# Designing a minibinder for a Blastopirellula protein

A histidine sits on a strand of the target, a carboxypeptidase regulatory-like domain-containing protein from Blastopirellula. Its ring can both make hydrogen bonds and rest against greasy side chains, and it shares the site with hydrophobic strand residues and acidic loops.

Target sequence: MLLCAAVIVGLGAGCAGRNSNYPELAEVTGAVTVNGKPVENVSIMFDPESGGHASHGLTDAAGKFRLKYTGSTHGAELGPHKVTFIYGDADGPADVLPRKYADQTSSMNAEVTQEGPNEFTFDLKGK

Starting minibinder, 92 residues: MKIKELVLKGKPEKEDGKPLYKAEFEISFEDDDNPNNYVPIQLNYIYDPKTDEYTLTKKIILAGKGLDLIKYVKENKKEISEEVIKLIKKLQ

All structures and binding effects here are computed, and only experiments could confirm them. Each trial applies mutations chosen by a script to the running best, and they carry forward only if the design improves. Target residues are always labelled as such, so that histidine is target H56. Unlabelled residues belong to the binder.

## Strand 5 and its neighbours

At the start, the binder's strand 5 makes most of the contact. The backbones of K59 and I61 pair with those of target A90 and G88, respectively, while I60 and L62 lean on target L58.

Trial 1. A quick check on E5K+I60V+I61R: gain, loss or wash?

Result: A large predicted loss. The variant cannot be placed reliably on the target, so its contacts are unknown. E5 has no stable partner to lose, but valine shortens I60, and arginine puts a charge where I61 meets target I86 and A90. Disrupted hydrophobic packing is a plausible cause.

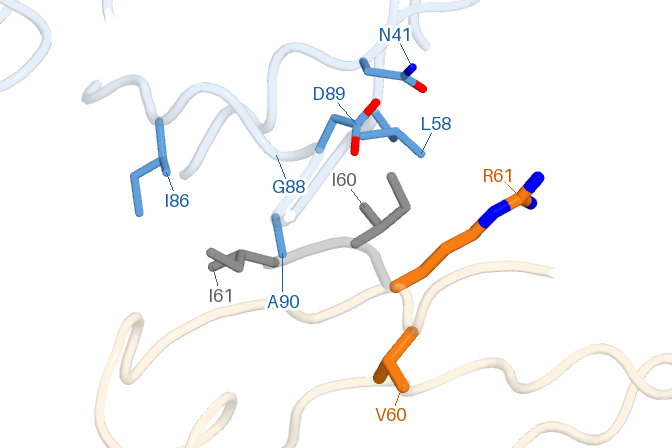
I60V+I61R laid onto the earlier pose near target L58, I86 and A90, with old side chains gray, new ones orange and target residues blue. Dashes in these pictures mark polar contacts in a single prediction; the discussion ignores those that don't recur across predictions.

Trial 2. Before P40V+K59F+I70K goes on an order sheet, does it hurt binding?

Result: No, it helps predicted binding greatly, and this becomes the running best. F59 gives up the lysine's salt bridge to target D91 but keeps the backbone pairing and packing with target A90. V40, like the proline, only grazes target H56, and K70 now brushes target I86 and Y87. The binder shifts, letting E24 hydrogen-bond to target H56, A63 rest on that ring and K65 meet target M45. Valine and phenylalanine both suit strands, which may help, but no single mutation can take the credit.

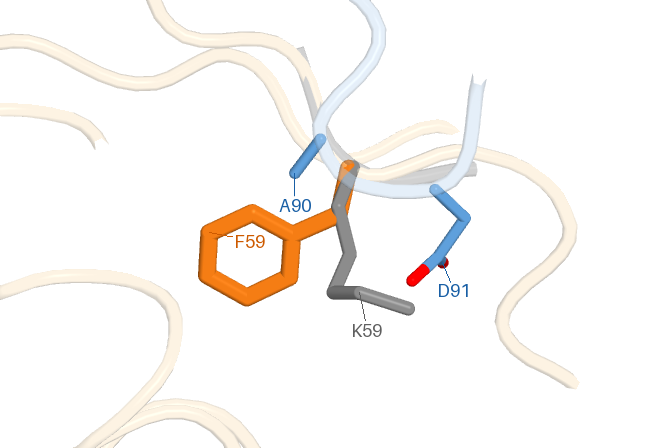
K59F beside target A90 and D91.

Trial 3. Does V40A+A63L+K65E favour binding or disfavour it?

Result: It strongly disfavours predicted binding. L63 touches target M45 and H56 just as alanine does, and A40 slips out of contact. E65 loses the lysine's packing against target M45 and its salt bridge to target D47, probably because the acids repel. The hydrogen bonds from E24 to target H56 and from I61 to target S43 also go.

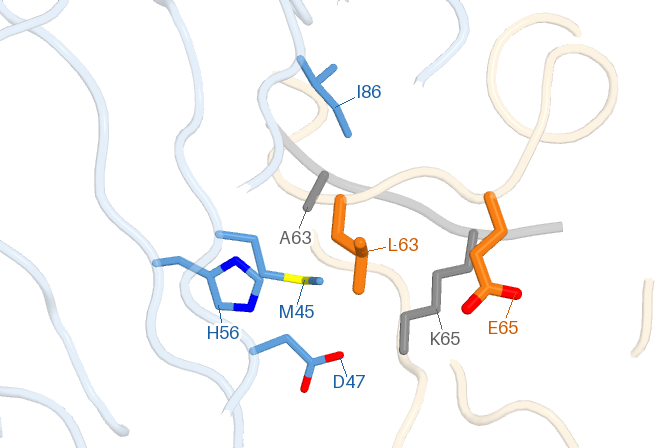
A63L+K65E near target M45, D47, H56 and I86.

Trial 4. Would you expect Q42F+L62H+K77Y to help the binder engage?

Result: No, it is predicted to hinder engagement severely. No trustworthy complex emerges. In the running best, L62 lies against target H56 and L58, Q42 skims target L58, and K77 forms a salt bridge with target D91. A polar histidine may fit the leucine's spot poorly, though the other new rings could also interfere.

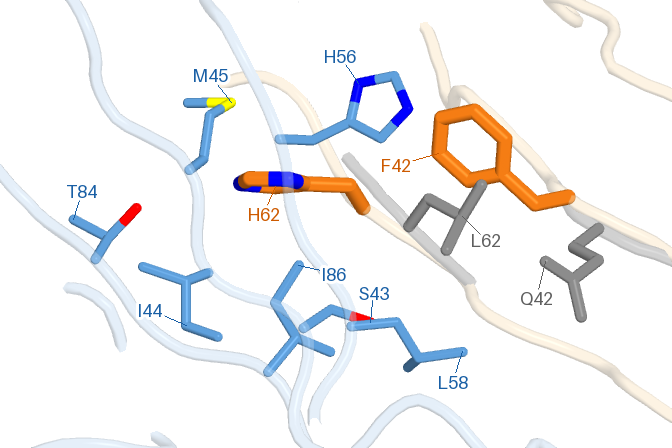
L62H+Q42F laid onto the earlier pose near target M45, H56, L58 and I86.

Trial 5. Would the binder bind better or worse after K58Q+G64N+L67I?

Result: Better, by prediction, and this is the new running best. Q58 trades a salt bridge with target D89 for a hydrogen bond and packing there. Where glycine only brushes target M45, N64 makes a backbone hydrogen bond to target Q104. Position 67 still has no steady partner. As the binder resettles, V7 meets target G71, and K65 leaves target M45 to lie along target D47 and bond to the backbone of target G52. A closer polar fit may explain the gain.

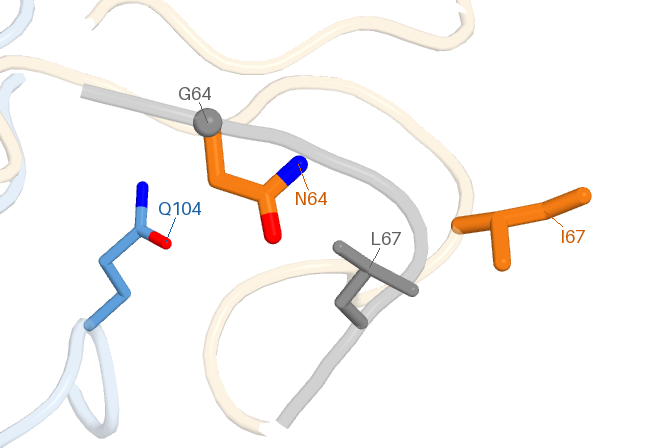
G64N+L67I with target Q104.

Trial 6. Is L62A+K65M+K70R a gain, a loss or a wash?

Result: A large computed loss. A62 makes a backbone hydrogen bond to target S43 but lacks the leucine's packing against target H56 and L58. M65 exchanges polar links to target D47 and G52 for contact with target M45 and A54. In the running best, K70 now forms a salt bridge with target D103, bonds to target Q104 and leans on target I86; R70 keeps only the last of these. Positive charge alone seems insufficient to preserve that arrangement.

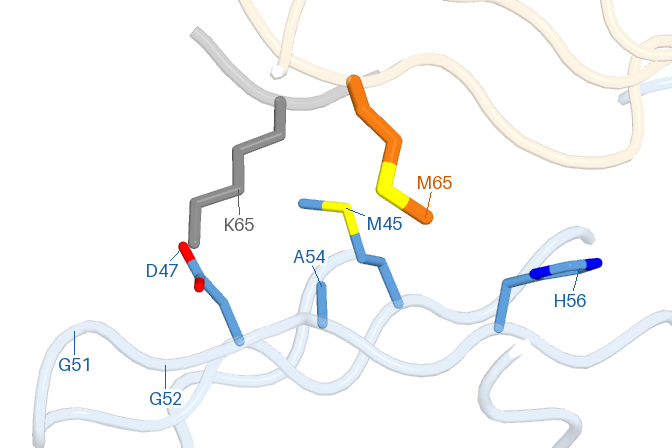
K65M among target M45, D47, G52 and A54.

## The flanking loops and helix

Trial 7. Before ordering E5R+P12K+E26G, should we expect it to hurt?

Result: Yes, predicted binding suffers. R5 gains a hydrogen bond to target T70, but K12 loses the proline's light touch on target L2, L3 and C4, and G26 drops the bond to target H53. E24 also parts from target H56 and from its salt bridge with target K68. A flexible glycine may loosen strand 3, which carries positions 24 and 26.

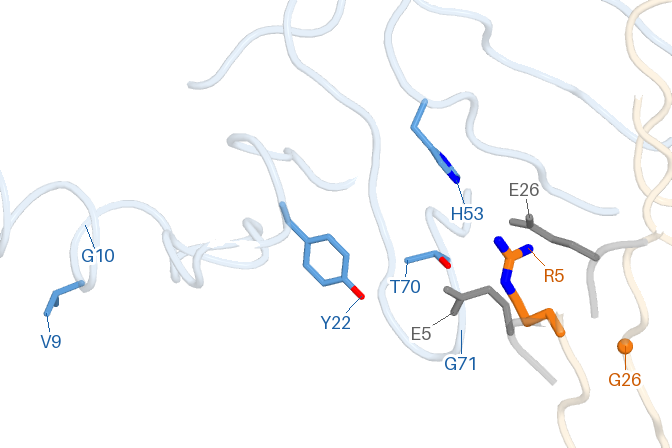
E5R+E26G near target V9, H53, T70 and G71.

Trial 8. Does K14M+N36G+K77Y work for binding or against it?

Result: Against it, in the prediction. Positions 14 and 36 make no lasting contact before or after. Y77 still reaches target D91, through a hydrogen bond and packing, but cannot form the salt bridge, and K65 loosens from target D47 and G52. The lost charge pairing may matter, as may changes within the binder's loops.

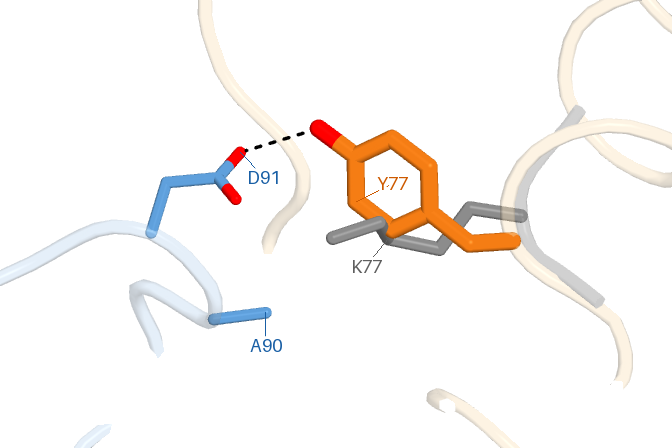
K77Y beside target A90 and D91.

## Across the binder's sheet

Trial 9. Should F59A+L62A help the binder engage?

Result: No, modelled engagement is much poorer. A59 retains the backbone pairing with target A90 but loses the packing. A62 merely grazes target H56 and no longer reaches target L58. Y38 finds target M45 in the shifted complex, while A63 leaves it. Backbone pairing apparently needs side-chain bulk at one or both mutated positions.

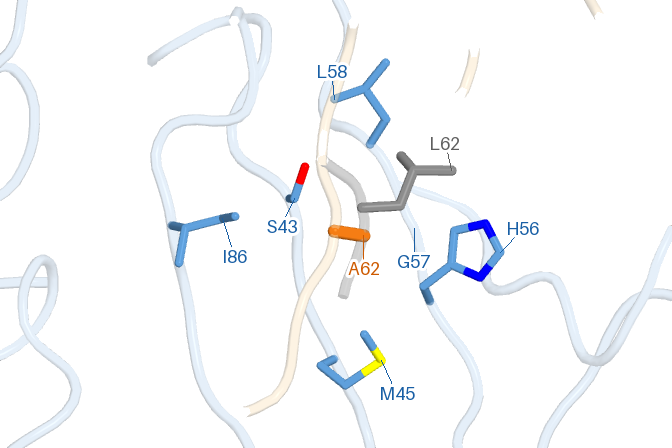
L62A among target S43, M45, H56, L58 and I86.

Trial 10. Is binding better or worse after V7A+F59I?

Result: Much worse, as computed. A7 loses the valine's contact with target G71, and K65 loses its bond to target G52. I59 pairs and packs with target A90 as phenylalanine does, so the contacts reveal no cost of removing the ring.

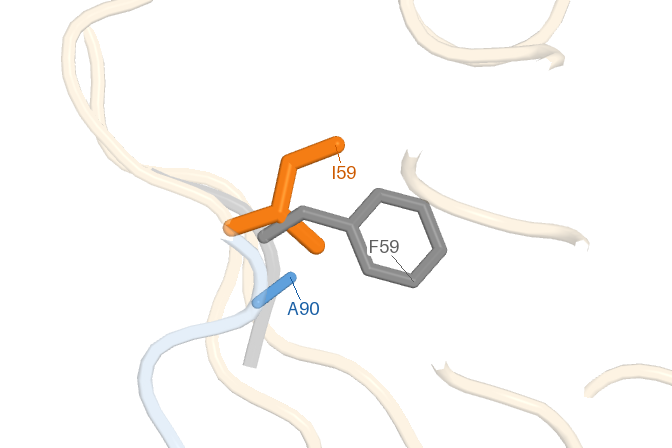
F59I beside target A90.

Trial 11. A quick check on E5H+L8I+Q58E: gain, loss or wash?

Result: A predicted loss. H5 gives up a faint contact with target V9 and G10, and I8 loses the leucine's backbone pairing with target A6 and V7. E58 leaves target D89, plausibly because an acid now faces an acid. E26 takes over the bond to target H56 from E24, which also loses target K68.

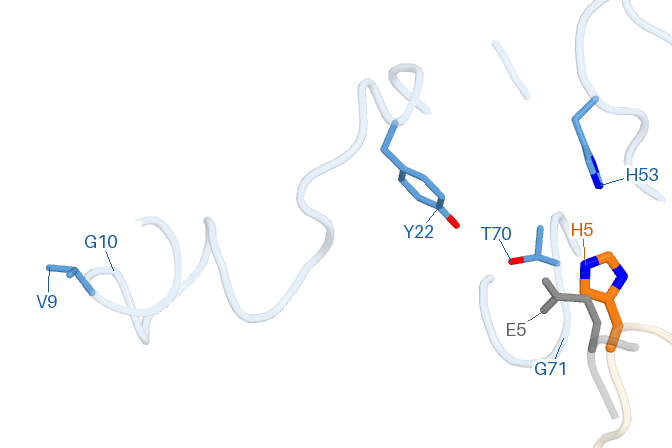
E5H near target V9, G10, H53 and T70.

Trial 12. Before L6F+K70G goes on order, does it harm binding?

Result: Yes, modelled binding weakens. L6 pairs its backbone with target V9, whereas F6 has no stable contact. Glycine has no side chain to replace the lysine's hold on target I86, D103 and Q104. Either loss could account for the drop.

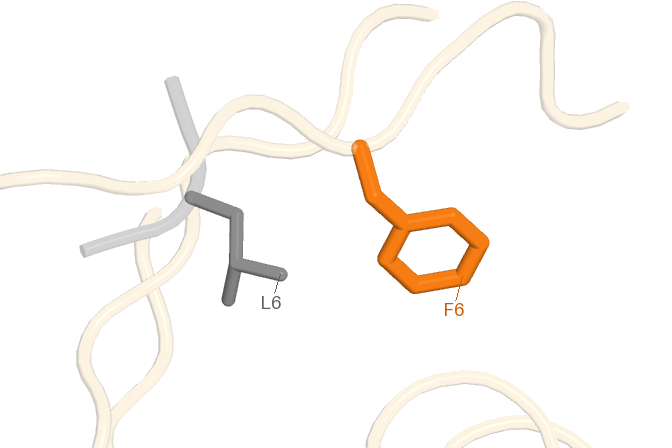
L6F with the old binder laid onto the new pose and no target residue close enough to draw.

Trial 13. Does E5N+G10L+K77H favour binding or disfavour it?

Result: It is predicted to disfavour it heavily. Position 5 stays marginal, and L10 loses the glycine's slight contact with target L3 and C4. H77 rests on target A90 and D91, with a hydrogen bond replacing the salt bridge. E26 displaces E24 at target H56 and K68, suggesting that the sheet has slid into a less suitable position.

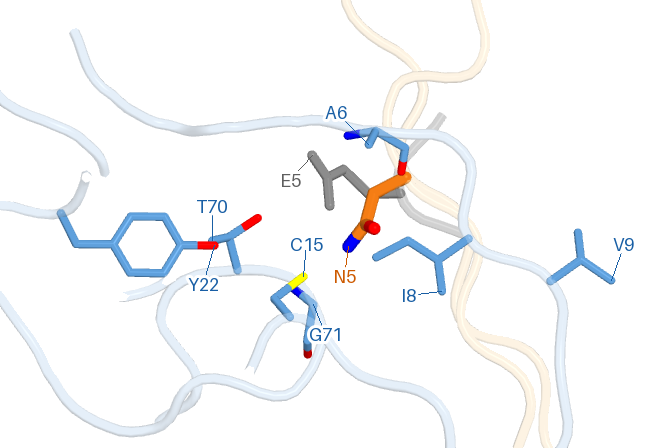
E5N near target I8, V9, T70 and G71.

Trial 14. Would you expect F59I+K77R to improve engagement?

Result: No, it is expected to hinder it greatly. I59 keeps its contacts with target A90, and R77 keeps the salt bridge to target D91, so the local contacts do not explain this. Elsewhere, V7 leaves target G71 and K65 loosens from target D47 and G52. Both trials containing F59I fare badly, hinting that the ring helps position the binder, though neither tests it alone.

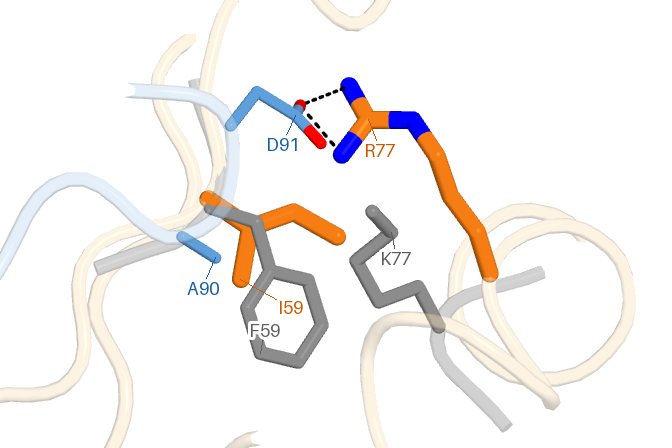
F59I+K77R beside target A90 and D91.

Trial 15. Would the binder do better or worse with I60M+L62Y?

Result: Far worse, by prediction. No dependable binding arrangement is found. In the running best, I60 fits against target L58 and G88, and L62 against target H56 and L58. A longer methionine and a bulky tyrosine may overfill this patch.

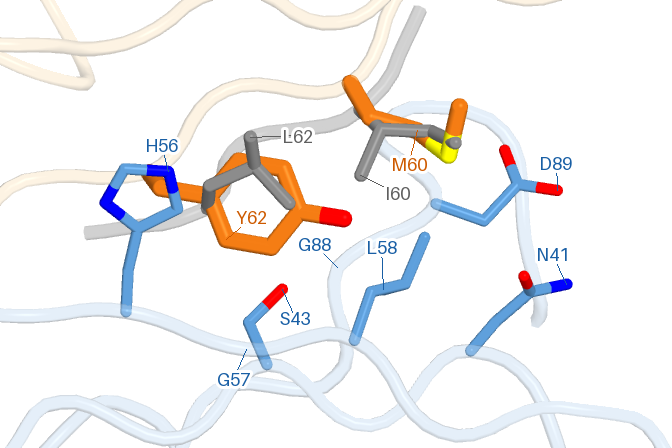
L62Y+I60M laid onto the earlier pose near target H56, L58 and G88.

## The rim of the interface

Trial 16. Is P12L+N64G a gain, a loss or a wash?

Result: A computed loss. G64 keeps the backbone hydrogen bond to target Q104, so that bond does not require asparagine. L12 loses the proline's faint contact with the target's N-terminus, and packing by V7, Q58 and A63 falls away, although K65 and I67 gain some. Removing a proline and adding a glycine may leave the binder too flexible.

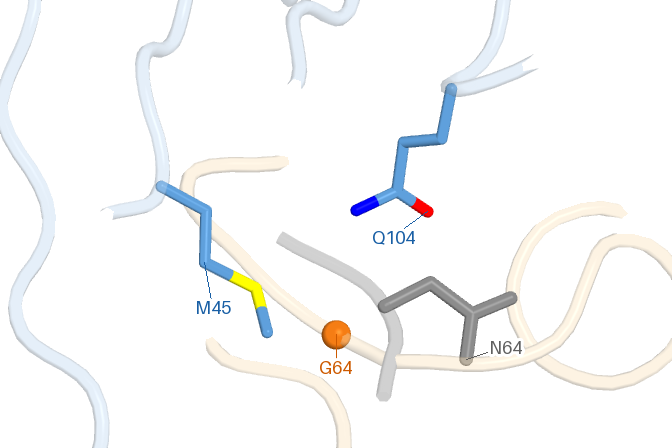
N64G near target M45 and Q104.

Trial 17. Before K9S+E26K goes on an order sheet, does it hurt binding?

Result: No, it helps predicted binding, and this becomes the running best. Position 9 has no steady contact either way, and K26 hydrogen-bonds to target H53 as the glutamate does. Histidine can donate or accept a hydrogen bond, which may let it tolerate the charge reversal. The binder shifts, but the contacts leave the gain unexplained.

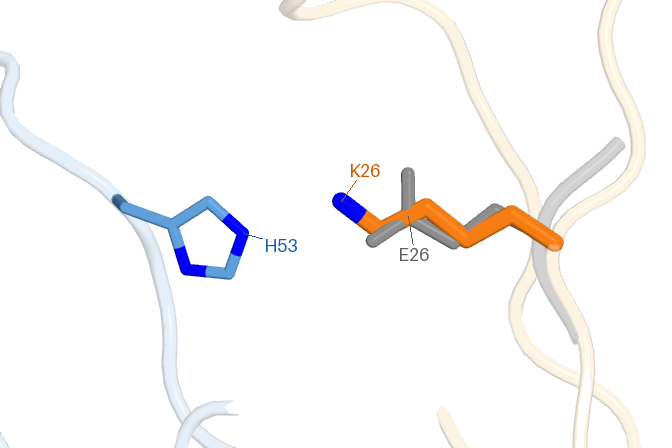
E26K beside target H53.

Trial 18. Does M1L+E30W work for binding or against it?

Result: Strongly against, as modelled. L1 picks up a glancing contact with target C4, and W30 loses the glutamate's equally light contact with target L2. Such small changes do not explain so large a drop.

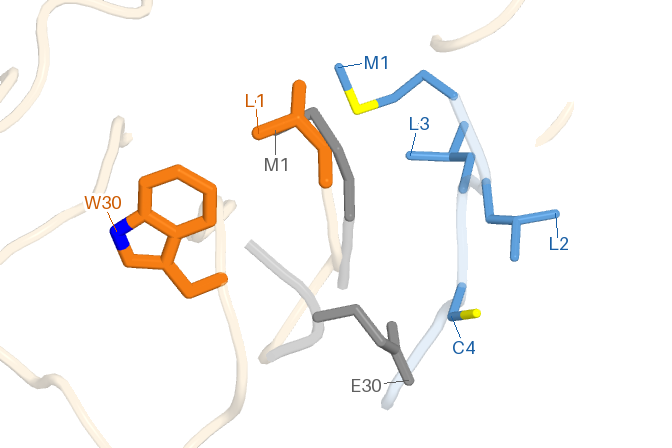
M1L+E30W near target M1, L2, L3 and C4.

Trial 19. Should I3L+E30T+Y38F help the binder engage?

Result: No, predicted engagement falls sharply. Positions 3 and 30 lose their faint contacts with the target's N-terminus. F38 settles on target M45, where tyrosine only skims target A54, and L8 and I61 gain packing too. However, V7 leaves target G71, and the hydrogen bonds from K26 to target H53 and from N64 to target Q104 disappear. The added hydrophobic contact seems unable to compensate.

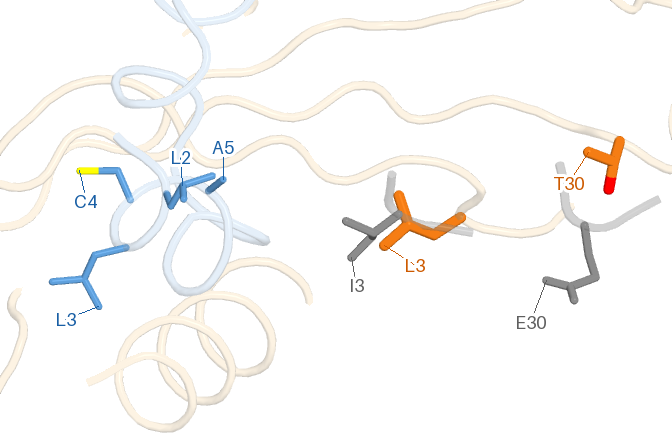
I3L+E30T near target L2, L3, C4 and A5.

## The whole interface

The overall best design comes from trial 17 and is predicted to bind far better than the start. It carries K9S+E26K+P40V+K58Q+K59F+G64N+L67I+I70K.

Final sequence: MKIKELVLSGKPEKEDGKPLYKAEFKISFEDDDNPNNYVVIQLNYIYDPKTDEYTLTQFIILANKGIDLKKYVKENKKEISEEVIKLIKKLQ

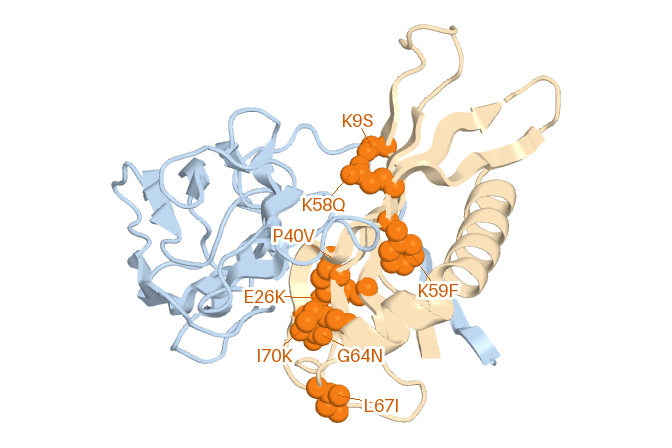
The final complex, with the target pale blue, the binder pale orange and side chains that differ from the start as orange spheres.

What does this target want? Because the mutations come in groups, each preference is an inference. The predictions favour a central strand whose backbone bonds to target G88, A90 and S43, with phenylalanine at 59, isoleucines at 60 and 61, and leucine at 62 against target H56 and L58. Farther across the sheet, they favour V7 on target G71, an acidic E24 for target H56 and K68, and a hydrogen-bonding side chain at 26 for target H53.

Around that centre, the favoured design answers the target's acids with K65 at target D47, K70 at target D103, K77 at target D91 and a neutral Q58 at target D89. The predictions go against designs that put acids at 58 or 65, replace those lysines, remove the ring at 59, or shrink, enlarge or add polarity to the hydrophobic run from 60 to 62.